Nanobody substitutions against the HigA antitoxin

The target is a HigA family addiction module antitoxin from Pseudomonas.

Target sequence: MSRIGMRPIHPGEILSEEFLKPLGMTTEALARSLNETEAEIGDVVSQQAGVSAGLAKKLSIQLNTTPEFWLNLQSSFDLRTAQIERG

Starting nanobody, numbered sequentially along the chain: QVQLQESGGGLVQPGGSLRLSCAASGDTFNIFAVGWYRQAPGHQRELVAVKIGDNLTSYTESVKGRFTISRDNARKMVYLQMNSLKPEDTAVYYCNARELDIDGGDVYRGDYWGQGTQVTVSS

Computed backbone of the complex, before any changes:
Amino acid sequence: MSRIGMRPIHPGEILSEEFLKPLGMTTEALARSLNETEAEIGDVVSQQAGVSAGLAKKLSIQLNTTPEFWLNLQSSFDLRTAQIERG
Amino acid sequence: QVQLQESGGGLVQPGGSLRLSCAASGDTFNIFAVGWYRQAPGHQRELVAVKIGDNLTSYTESVKGRFTISRDNARKMVYLQMNSLKPEDTAVYYCNARELDIDGGDVYRGDYWGQGTQVTVSS
Repeated sequence: MSRIGMRPIHPGEILSEEFLKPLGMTTEALARSLNETEAEIGDVVSQQAGVSAGLAKKLSIQLNTTPEFWLNLQSSFDLRTAQIERG
Repeated sequence: QVQLQESGGGLVQPGGSLRLSCAASGDTFNIFAVGWYRQAPGHQRELVAVKIGDNLTSYTESVKGRFTISRDNARKMVYLQMNSLKPEDTAVYYCNARELDIDGGDVYRGDYWGQGTQVTVSS
């Protein structure tokens, strides 16, 4: 872990690296369990889309987190991304 | 920082059991996931078992039903109960802990490893 030079971390990276990969879960399997399309979950994992409040709630139930876990990740990403773009 | 120390490895006959322990020390407050990995000579390190939070677990296929990961947060211990051991389970076993802390606009990640403990399954 490094605190210097920290880049924005998209919620999709956390979903993929810290949950799906260790659990051996595909995006298709996650999408089915959430009653979402594979395309929607895939967009999050590929960092093409963020985590909405609705998705945060569904993820929290399936992955045993709080909804705030995902929303805070999204807010952190948005904040750091805006700082870099303004810079 | 987190330090991990494994123990409980050894030589055991096929069909036997071992319980691996992993003692964590340092600042463990933000450890959200623990796991066990193994590496046999000539092979890459592979995941054996992972526990995310309180109740999400996953096991590599070859150990399902034989191995159980558990965690005691109060004592800062991680365990791997290994039953019905096979020669194929022979490896160095490593404890892993993952840190995740979301603090305001910052996301902090840590990845910690022990030094390993040898498990040898042989008649």

All structures and substitution effects described here are computed predictions, not measurements.

Carrying Ser58Trp/Ile102Gln, the binder is predicted to attach much less firmly than the starting design, which remains the baseline. Originally, Ser58 in CDR2 rests on target Leu23 and hydrogen bonds to its backbone, while Ile102 in CDR3 lies against target Phe69, Asn72 and Leu73. The candidate has no reliable pose. Added bulk at 58 or a polar amide on a largely hydrophobic patch could be responsible.

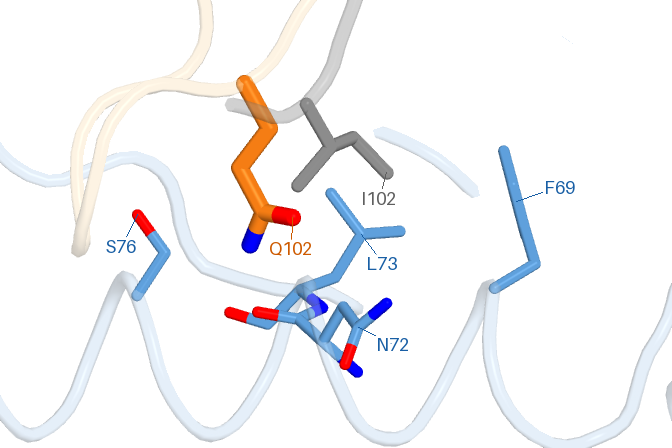
Ile102Gln overlaid on the baseline pose near target Phe69, Asn72 and Leu73, with the old side chain gray, the new one orange and target residues blue. Here and below, any dashes link polar atoms that lie close in one sampled model; the text goes by what most predictions agree on, which may be fewer bonds.

Ile102Leu/Val107Met, both in CDR3, appears plainly unfavorable to predicted binding and is dropped. Met107 keeps valine's contacts with target Ile9 and Leu73 and adds Ile14, but Leu102 loses target Phe69. Hydrogen bonds to target Asn64 and Arg80 also disappear. Both substitutions preserve hydrophobicity, so shape is the likelier problem.

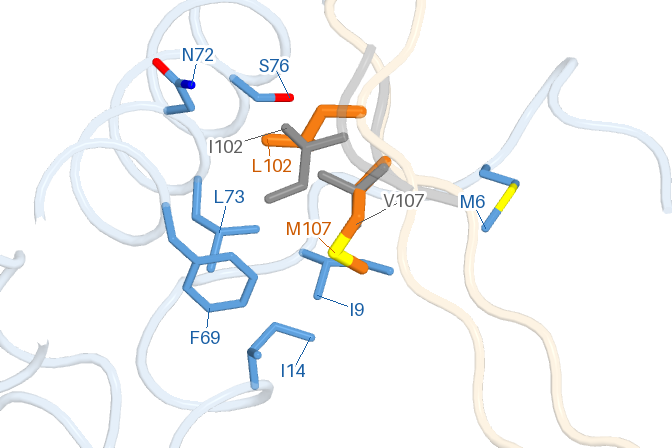
Ile102Leu/Val107Met near target Ile9, Ile14, Phe69 and Leu73.

On a first look, Leu56Phe/Gly105Tyr seems to hurt predicted binding, and the baseline stands. Phe56 in CDR2 covers target Leu23 and Leu63, as leucine does. Tyr105 in CDR3 lies along target Leu79, Arg80 and Gln83 but gives up glycine's backbone hydrogen bond to Arg80. The added surface may not repay the lost bond and flexibility.

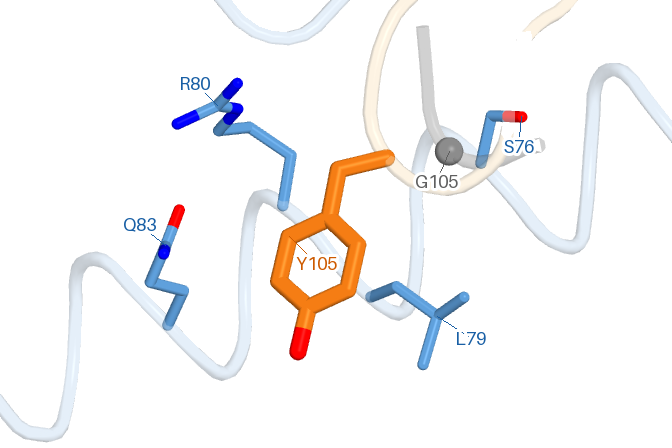
Gly105Tyr near target Leu79, Arg80 and Gln83.

Predicted binding after Phe32Leu/Asp106Tyr is better than that of the baseline. Leu32 in CDR1 keeps contact with target Glu18 and also reaches Phe69. In CDR3, position 106 trades a salt bridge with target Arg80 for packing against Asn72, Leu73 and Ser76, while binder Ile102 leaves Phe69 and Asn72 and Gly105 loses its hydrogen bond. Burying an aromatic ring may be worth more than the ion pair, though neither substitution is isolated. Both are carried forward.

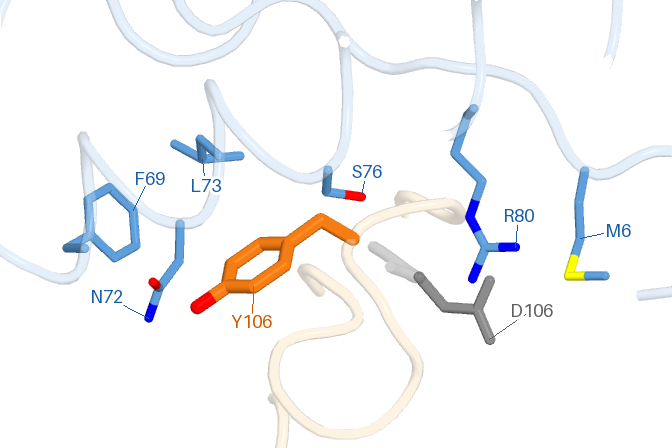
Asp106Tyr near target Asn72, Leu73, Ser76 and Arg80.

For Leu56Thr/Leu100Met, predicted affinity declines sharply from the baseline, which is retained. In that baseline, Leu56 sits on target Phe19, Leu23 and Leu63, and Leu100 in CDR3 on target Ile14 and Phe69. No dependable pose emerges for the candidate. Threonine is shorter and more polar, and methionine more flexible, so either could loosen a hydrophobic anchor.

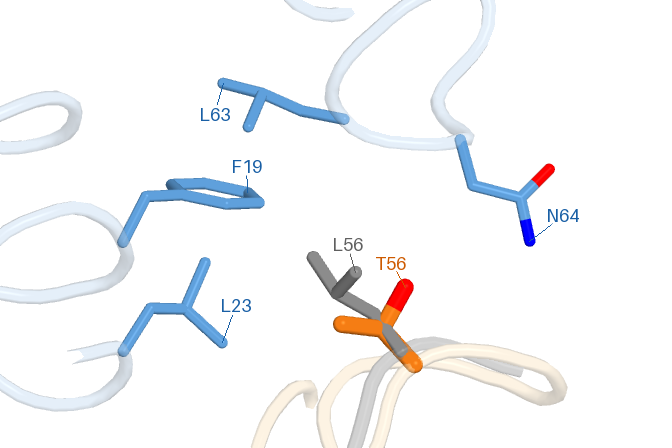
Leu56Thr overlaid on the baseline pose near target Phe19, Leu23 and Leu63.

In the Ala33Ser/Arg98Asn variant, predicted recognition of the target is improved, and this becomes the baseline. Ser33 in CDR1 grazes target Glu18, where alanine has no consistent contact. Asn98 in CDR3 also only brushes Glu18, giving up arginine's packing and salt bridge. Meanwhile, binder Asp103 gains a salt bridge and a backbone hydrogen bond to target Arg3. The local contacts do not explain the gain, which may come from CDR3 settling differently.

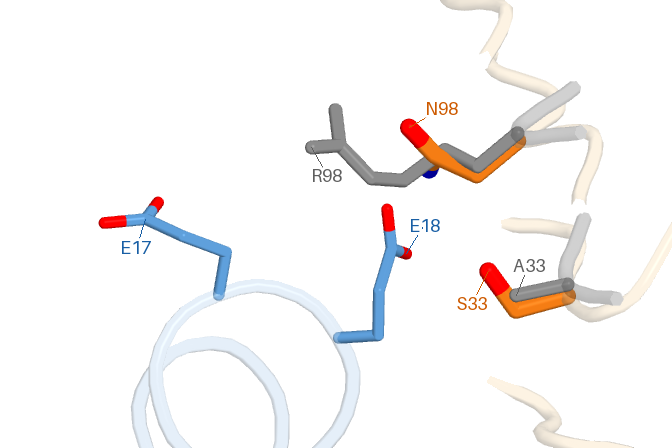
Ala33Ser/Arg98Asn near target Glu17 and Glu18.

Carrying Ile102Val/Tyr106Met, the binder is expected to attach less firmly, so neither substitution is kept. Val102 still meets target Leu73. Tyr106 lies against target Arg3, Met6 and Arg80 in the current baseline, whereas Met106 reaches only Met6, and binder Asp103 lets go of Arg3. A flat ring probably suits the neighboring arginines better than a thin chain does.

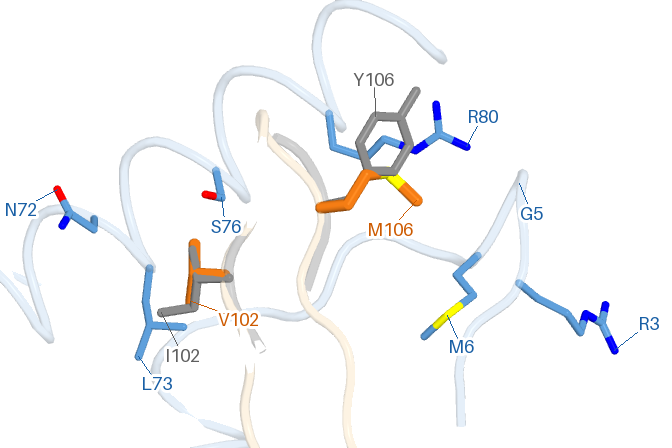
Ile102Val/Tyr106Met near target Arg3, Met6, Leu73 and Arg80.

Leu32Phe/Val107Ser, placed in the baseline, appears strongly unfavorable to predicted binding and is discarded. Phe32 adds target Phe69 to leucine's contacts with Glu18 and Phe19. Ser107 keeps target Ile9 but loses Leu73, and binder Arg109 comes off Ile9. Serine may leave too little nonpolar bulk here, although the returning phenylalanine could share the cost.

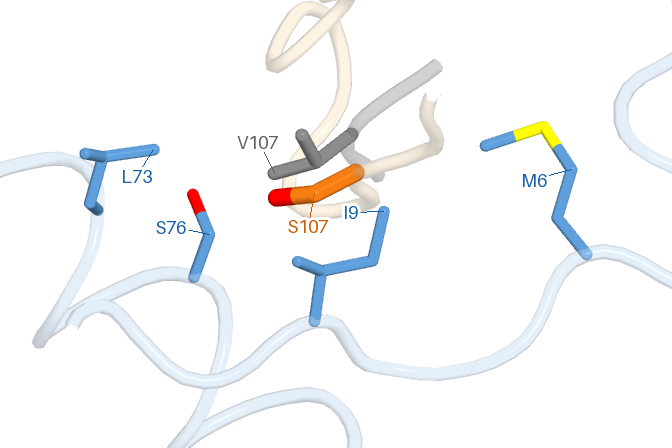
Val107Ser near target Ile9 and Leu73.

At a glance, Asn55Ser/Leu56Gly seems to hurt predicted binding badly, leaving the baseline unchanged. Position 55 in CDR2 only skims target Asn64, before and after. Gly56 loses target Leu63 and hardly reaches Leu23, and the binder's framework Leu47 separates from target Pro22. Stripping away the leucine side chain probably leaves this hydrophobic patch uncovered.

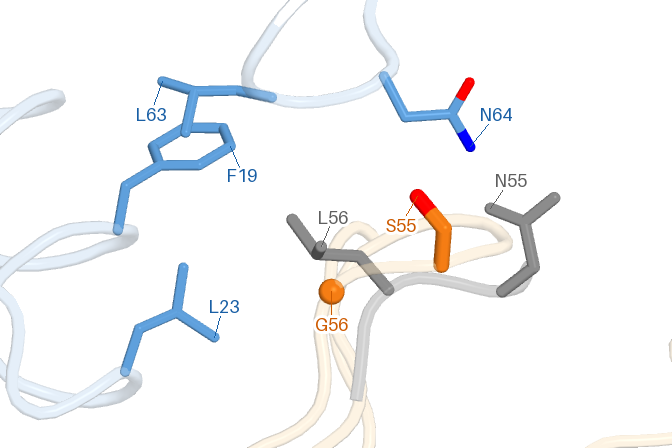
Asn55Ser/Leu56Gly near target Leu23, Leu63 and Asn64.

Predicted binding after Leu32Val/Tyr106Trp is far worse than that of the baseline, which stays. Val32 no longer holds target Glu18 or Phe19, and Trp106 keeps target Met6 and Arg80 but loses Arg3. The binder shifts on the target, breaking its Asp103 bonds to Arg3 and its Arg109 contact with Ile14. Valine may be too short, or tryptophan too broad, for the earlier pose.

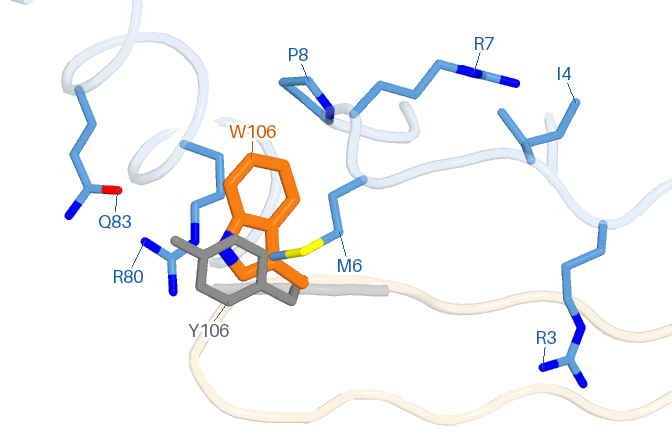
Tyr106Trp near target Arg3, Met6 and Arg80.

For Ser33Leu/Asn98Trp, predicted affinity falls far below the baseline, and the pair is set aside. Both side chains go from skimming target Glu18 to fuller contact: Leu33 meets target Pro22, and Trp98 lies on Glu18 and hydrogen bonds to it. However, binder Leu32 loses Glu18 and Asp103 loses target Arg3. The added bulk may displace neighbors that fit better.

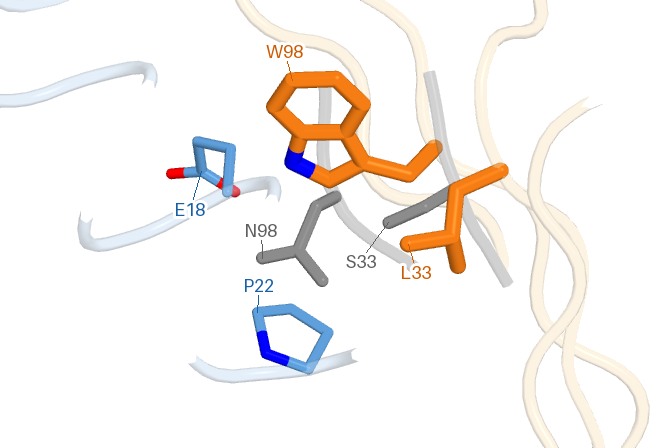
Ser33Leu/Asn98Trp near target Glu18 and Pro22.

In the Leu32Asn/Ile102Phe variant, predicted recognition is much poorer, so the baseline holds. Asn32 only grazes target Glu18 and Phe19, where leucine packs. Phe102 meets target Leu73, like isoleucine, without finding another partner, and binder Asp103 loses its backbone hydrogen bond to target Arg3. A polar amide is plausibly a poor match for the Phe19 ring.

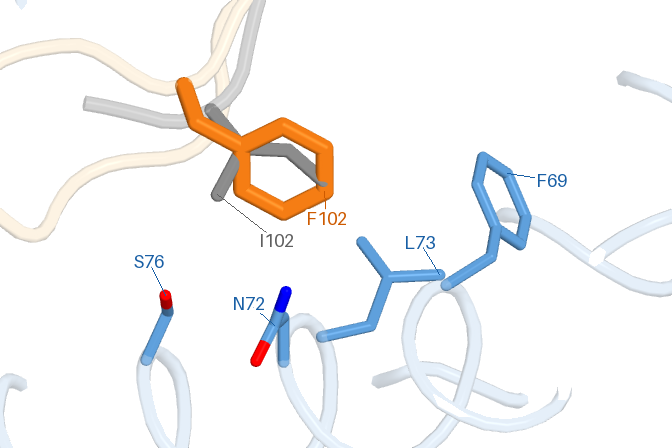
Ile102Phe near target Phe69, Asn72 and Leu73.

Carrying Asn98Arg/Gly104Pro, the binder is predicted to attach more firmly, and both substitutions enter the baseline. Arg98 restores the packing and salt bridge with target Glu18. Pro104 in CDR3 lightly touches target Ser76 and Leu79, where glycine has no stable partner. Binder Ile102 regains target Phe69, the Asp103 backbone switches its hydrogen bond from target Arg3 to Ser76, and Tyr106 leaves target Arg80. Proline may stiffen the loop in a useful shape, but its share cannot be separated from arginine's.

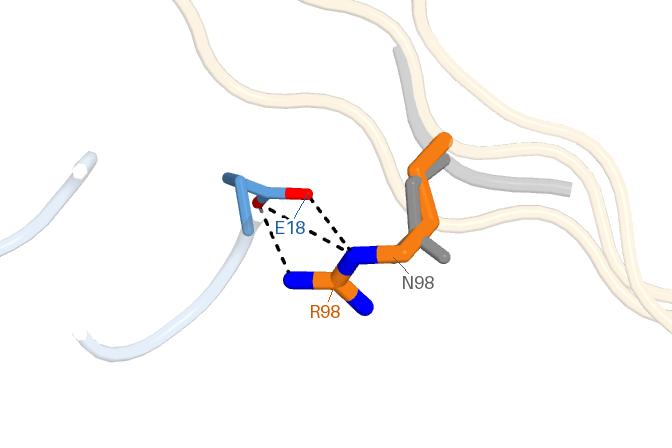
Asn98Arg near target Glu18.

Ile52Thr/Ile102Val appears strongly unfavorable to predicted binding and is not adopted. Thr52 in CDR2 keeps target Phe19 but loses Leu23. Val102 retains isoleucine's contacts with target Phe69, Asn72 and Leu73, though binder Asp103 loses its salt bridge to target Arg3 and Tyr106 leaves Met6. A hydroxyl on the Phe19 and Leu23 patch, or looser filling at 102, could account for the drop.

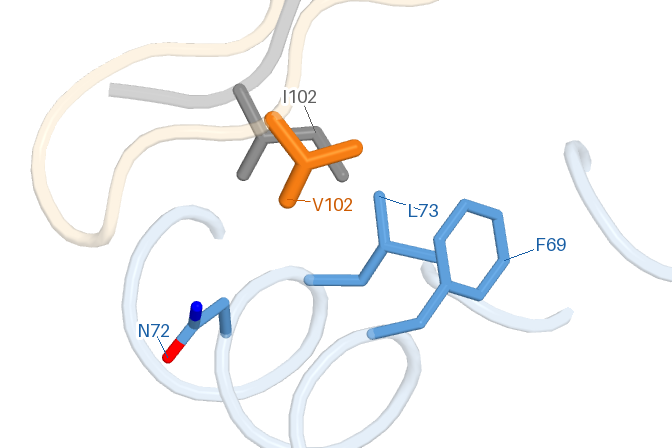
Ile102Val near target Phe69, Asn72 and Leu73.

On a first look, Asn55Gln/Arg98Pro seems to hurt predicted binding severely, and the baseline is kept. There, Asn55 hydrogen bonds to target Asn64 and Arg98 pairs with target Glu18. The candidate cannot be placed with confidence. Proline removes the charge and may distort the base of CDR3, while the longer glutamine may miss Asn64.

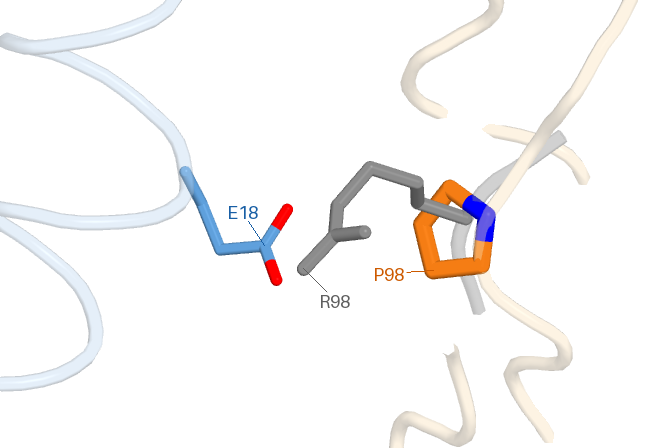
Arg98Pro overlaid on the baseline pose near target Glu18.

Predicted binding after Ile52Val/Asp103Ser is about on par with the baseline, which is not replaced. Val52 still covers target Phe19 and Leu23. Ser103 in CDR3 loses the salt bridge to target Arg3 but keeps the backbone hydrogen bond to Ser76. This suggests that a slightly smaller nonpolar group suffices at 52 and that the Arg3 ion pair is dispensable.

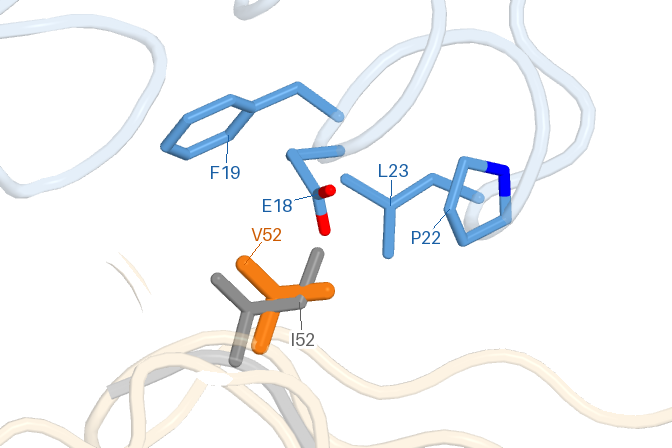
Ile52Val near target Phe19 and Leu23.

For Leu32Gly/Leu56Ile, predicted affinity declines steeply, and neither substitution is retained. Baseline Leu32 rests on target Glu18 and Phe19, and Leu56 on target Leu23 and Leu63, but the candidate finds no credible pose. Glycine removes a packing side chain, and isoleucine branches closer to the backbone than leucine, so either could spoil the fit.

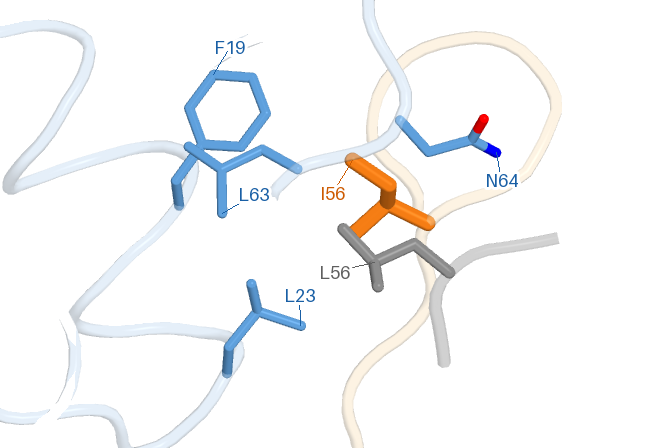
Leu56Ile near target Phe19, Leu23 and Leu63.

In the Asp103Glu/Val107Thr variant, predicted recognition roughly equals that of the baseline, which stays in place. Glu103 preserves the salt bridge to target Arg3 and the backbone hydrogen bond to Ser76. Thr107 keeps target Ile9 and exchanges Leu73 packing for a hydrogen bond to Ser76. Threonine's valine-like branching and new bond may explain why it is tolerated where the serine candidate fares poorly.

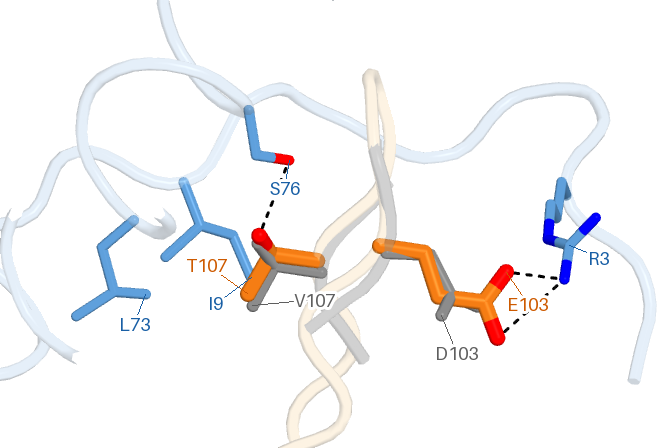
Asp103Glu/Val107Thr near target Arg3, Ile9, Leu73 and Ser76.

Carrying Leu32Met/Arg98Phe, the binder is expected to attach much less firmly, and the pair is dropped. Leu32 and Arg98 both lie against target Glu18 in the baseline, with Leu32 also on Phe19, whereas the candidate yields no trustworthy pose. Phenylalanine brings a bulky nonpolar ring to an acidic residue, and methionine may not reproduce leucine's fit.

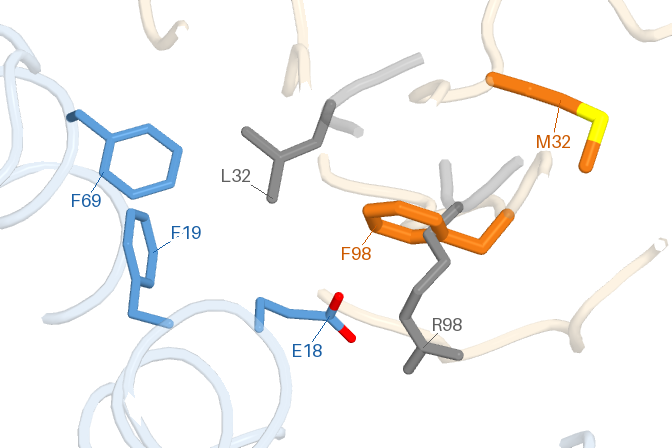
Leu32Met/Arg98Phe near target Glu18, Phe19 and Phe69.

The best design overall is the baseline established by Asn98Arg/Gly104Pro. It differs from the start by Phe32Leu/Ala33Ser/Gly104Pro/Asp106Tyr, has a confidently modelled interface and is predicted to bind far better.

Final sequence: QVQLQESGGGLVQPGGSLRLSCAASGDTFNILSVGWYRQAPGHQRELVAVKIGDNLTSYTESVKGRFTISRDNARKMVYLQMNSLKPEDTAVYYCNARELDIDPGYVYRGDYWGQGTQVTVSS

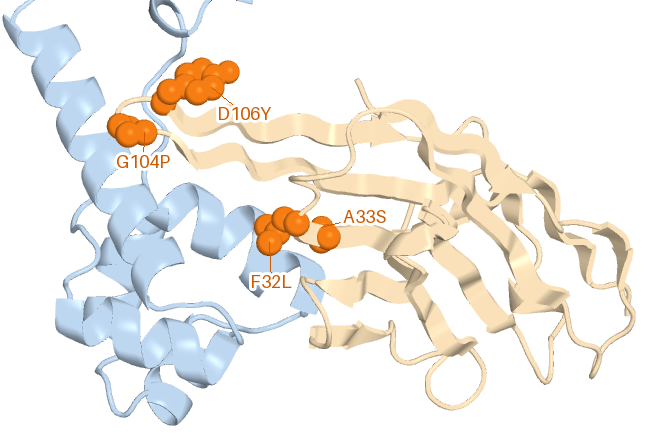
The final complex, with the target pale blue, the binder pale orange and side chains that differ from the start as orange spheres.

The predictions favor well-fitted aliphatic side chains on this target's hydrophobic patches, although paired substitutions leave individual preferences inferred. Binder Leu32 meets target Glu18 and Phe19, isoleucine or valine at 52 covers Phe19 and Leu23, and Leu56 covers Leu23 and Leu63. Leu100 and Ile102 span target Ile14, Phe69, Asn72 and Leu73. Every candidate that replaces Leu32, Leu56, Leu100 or Ile102 fares worse, even with similar chemistry.

In the rest of CDR3, the predictions favor Pro104 and Gly105 in a loop whose backbone hydrogen bonds to target Ser76, tyrosine at 106 against target Arg3 and Met6, and valine or threonine at 107 against target Ile9. Binder Arg98 and the unvaried Arg109 supply positive charge to target Glu18, with Arg109 also pairing with Glu13. Asparagine is workable at 98, and position 103 accepts aspartate, glutamate or serine. The predictions argue against large rings or proline at 98, extra bulk at 33 or 105, and small or polar replacements for the leucines. Additional contacts alone do not reliably improve predicted binding.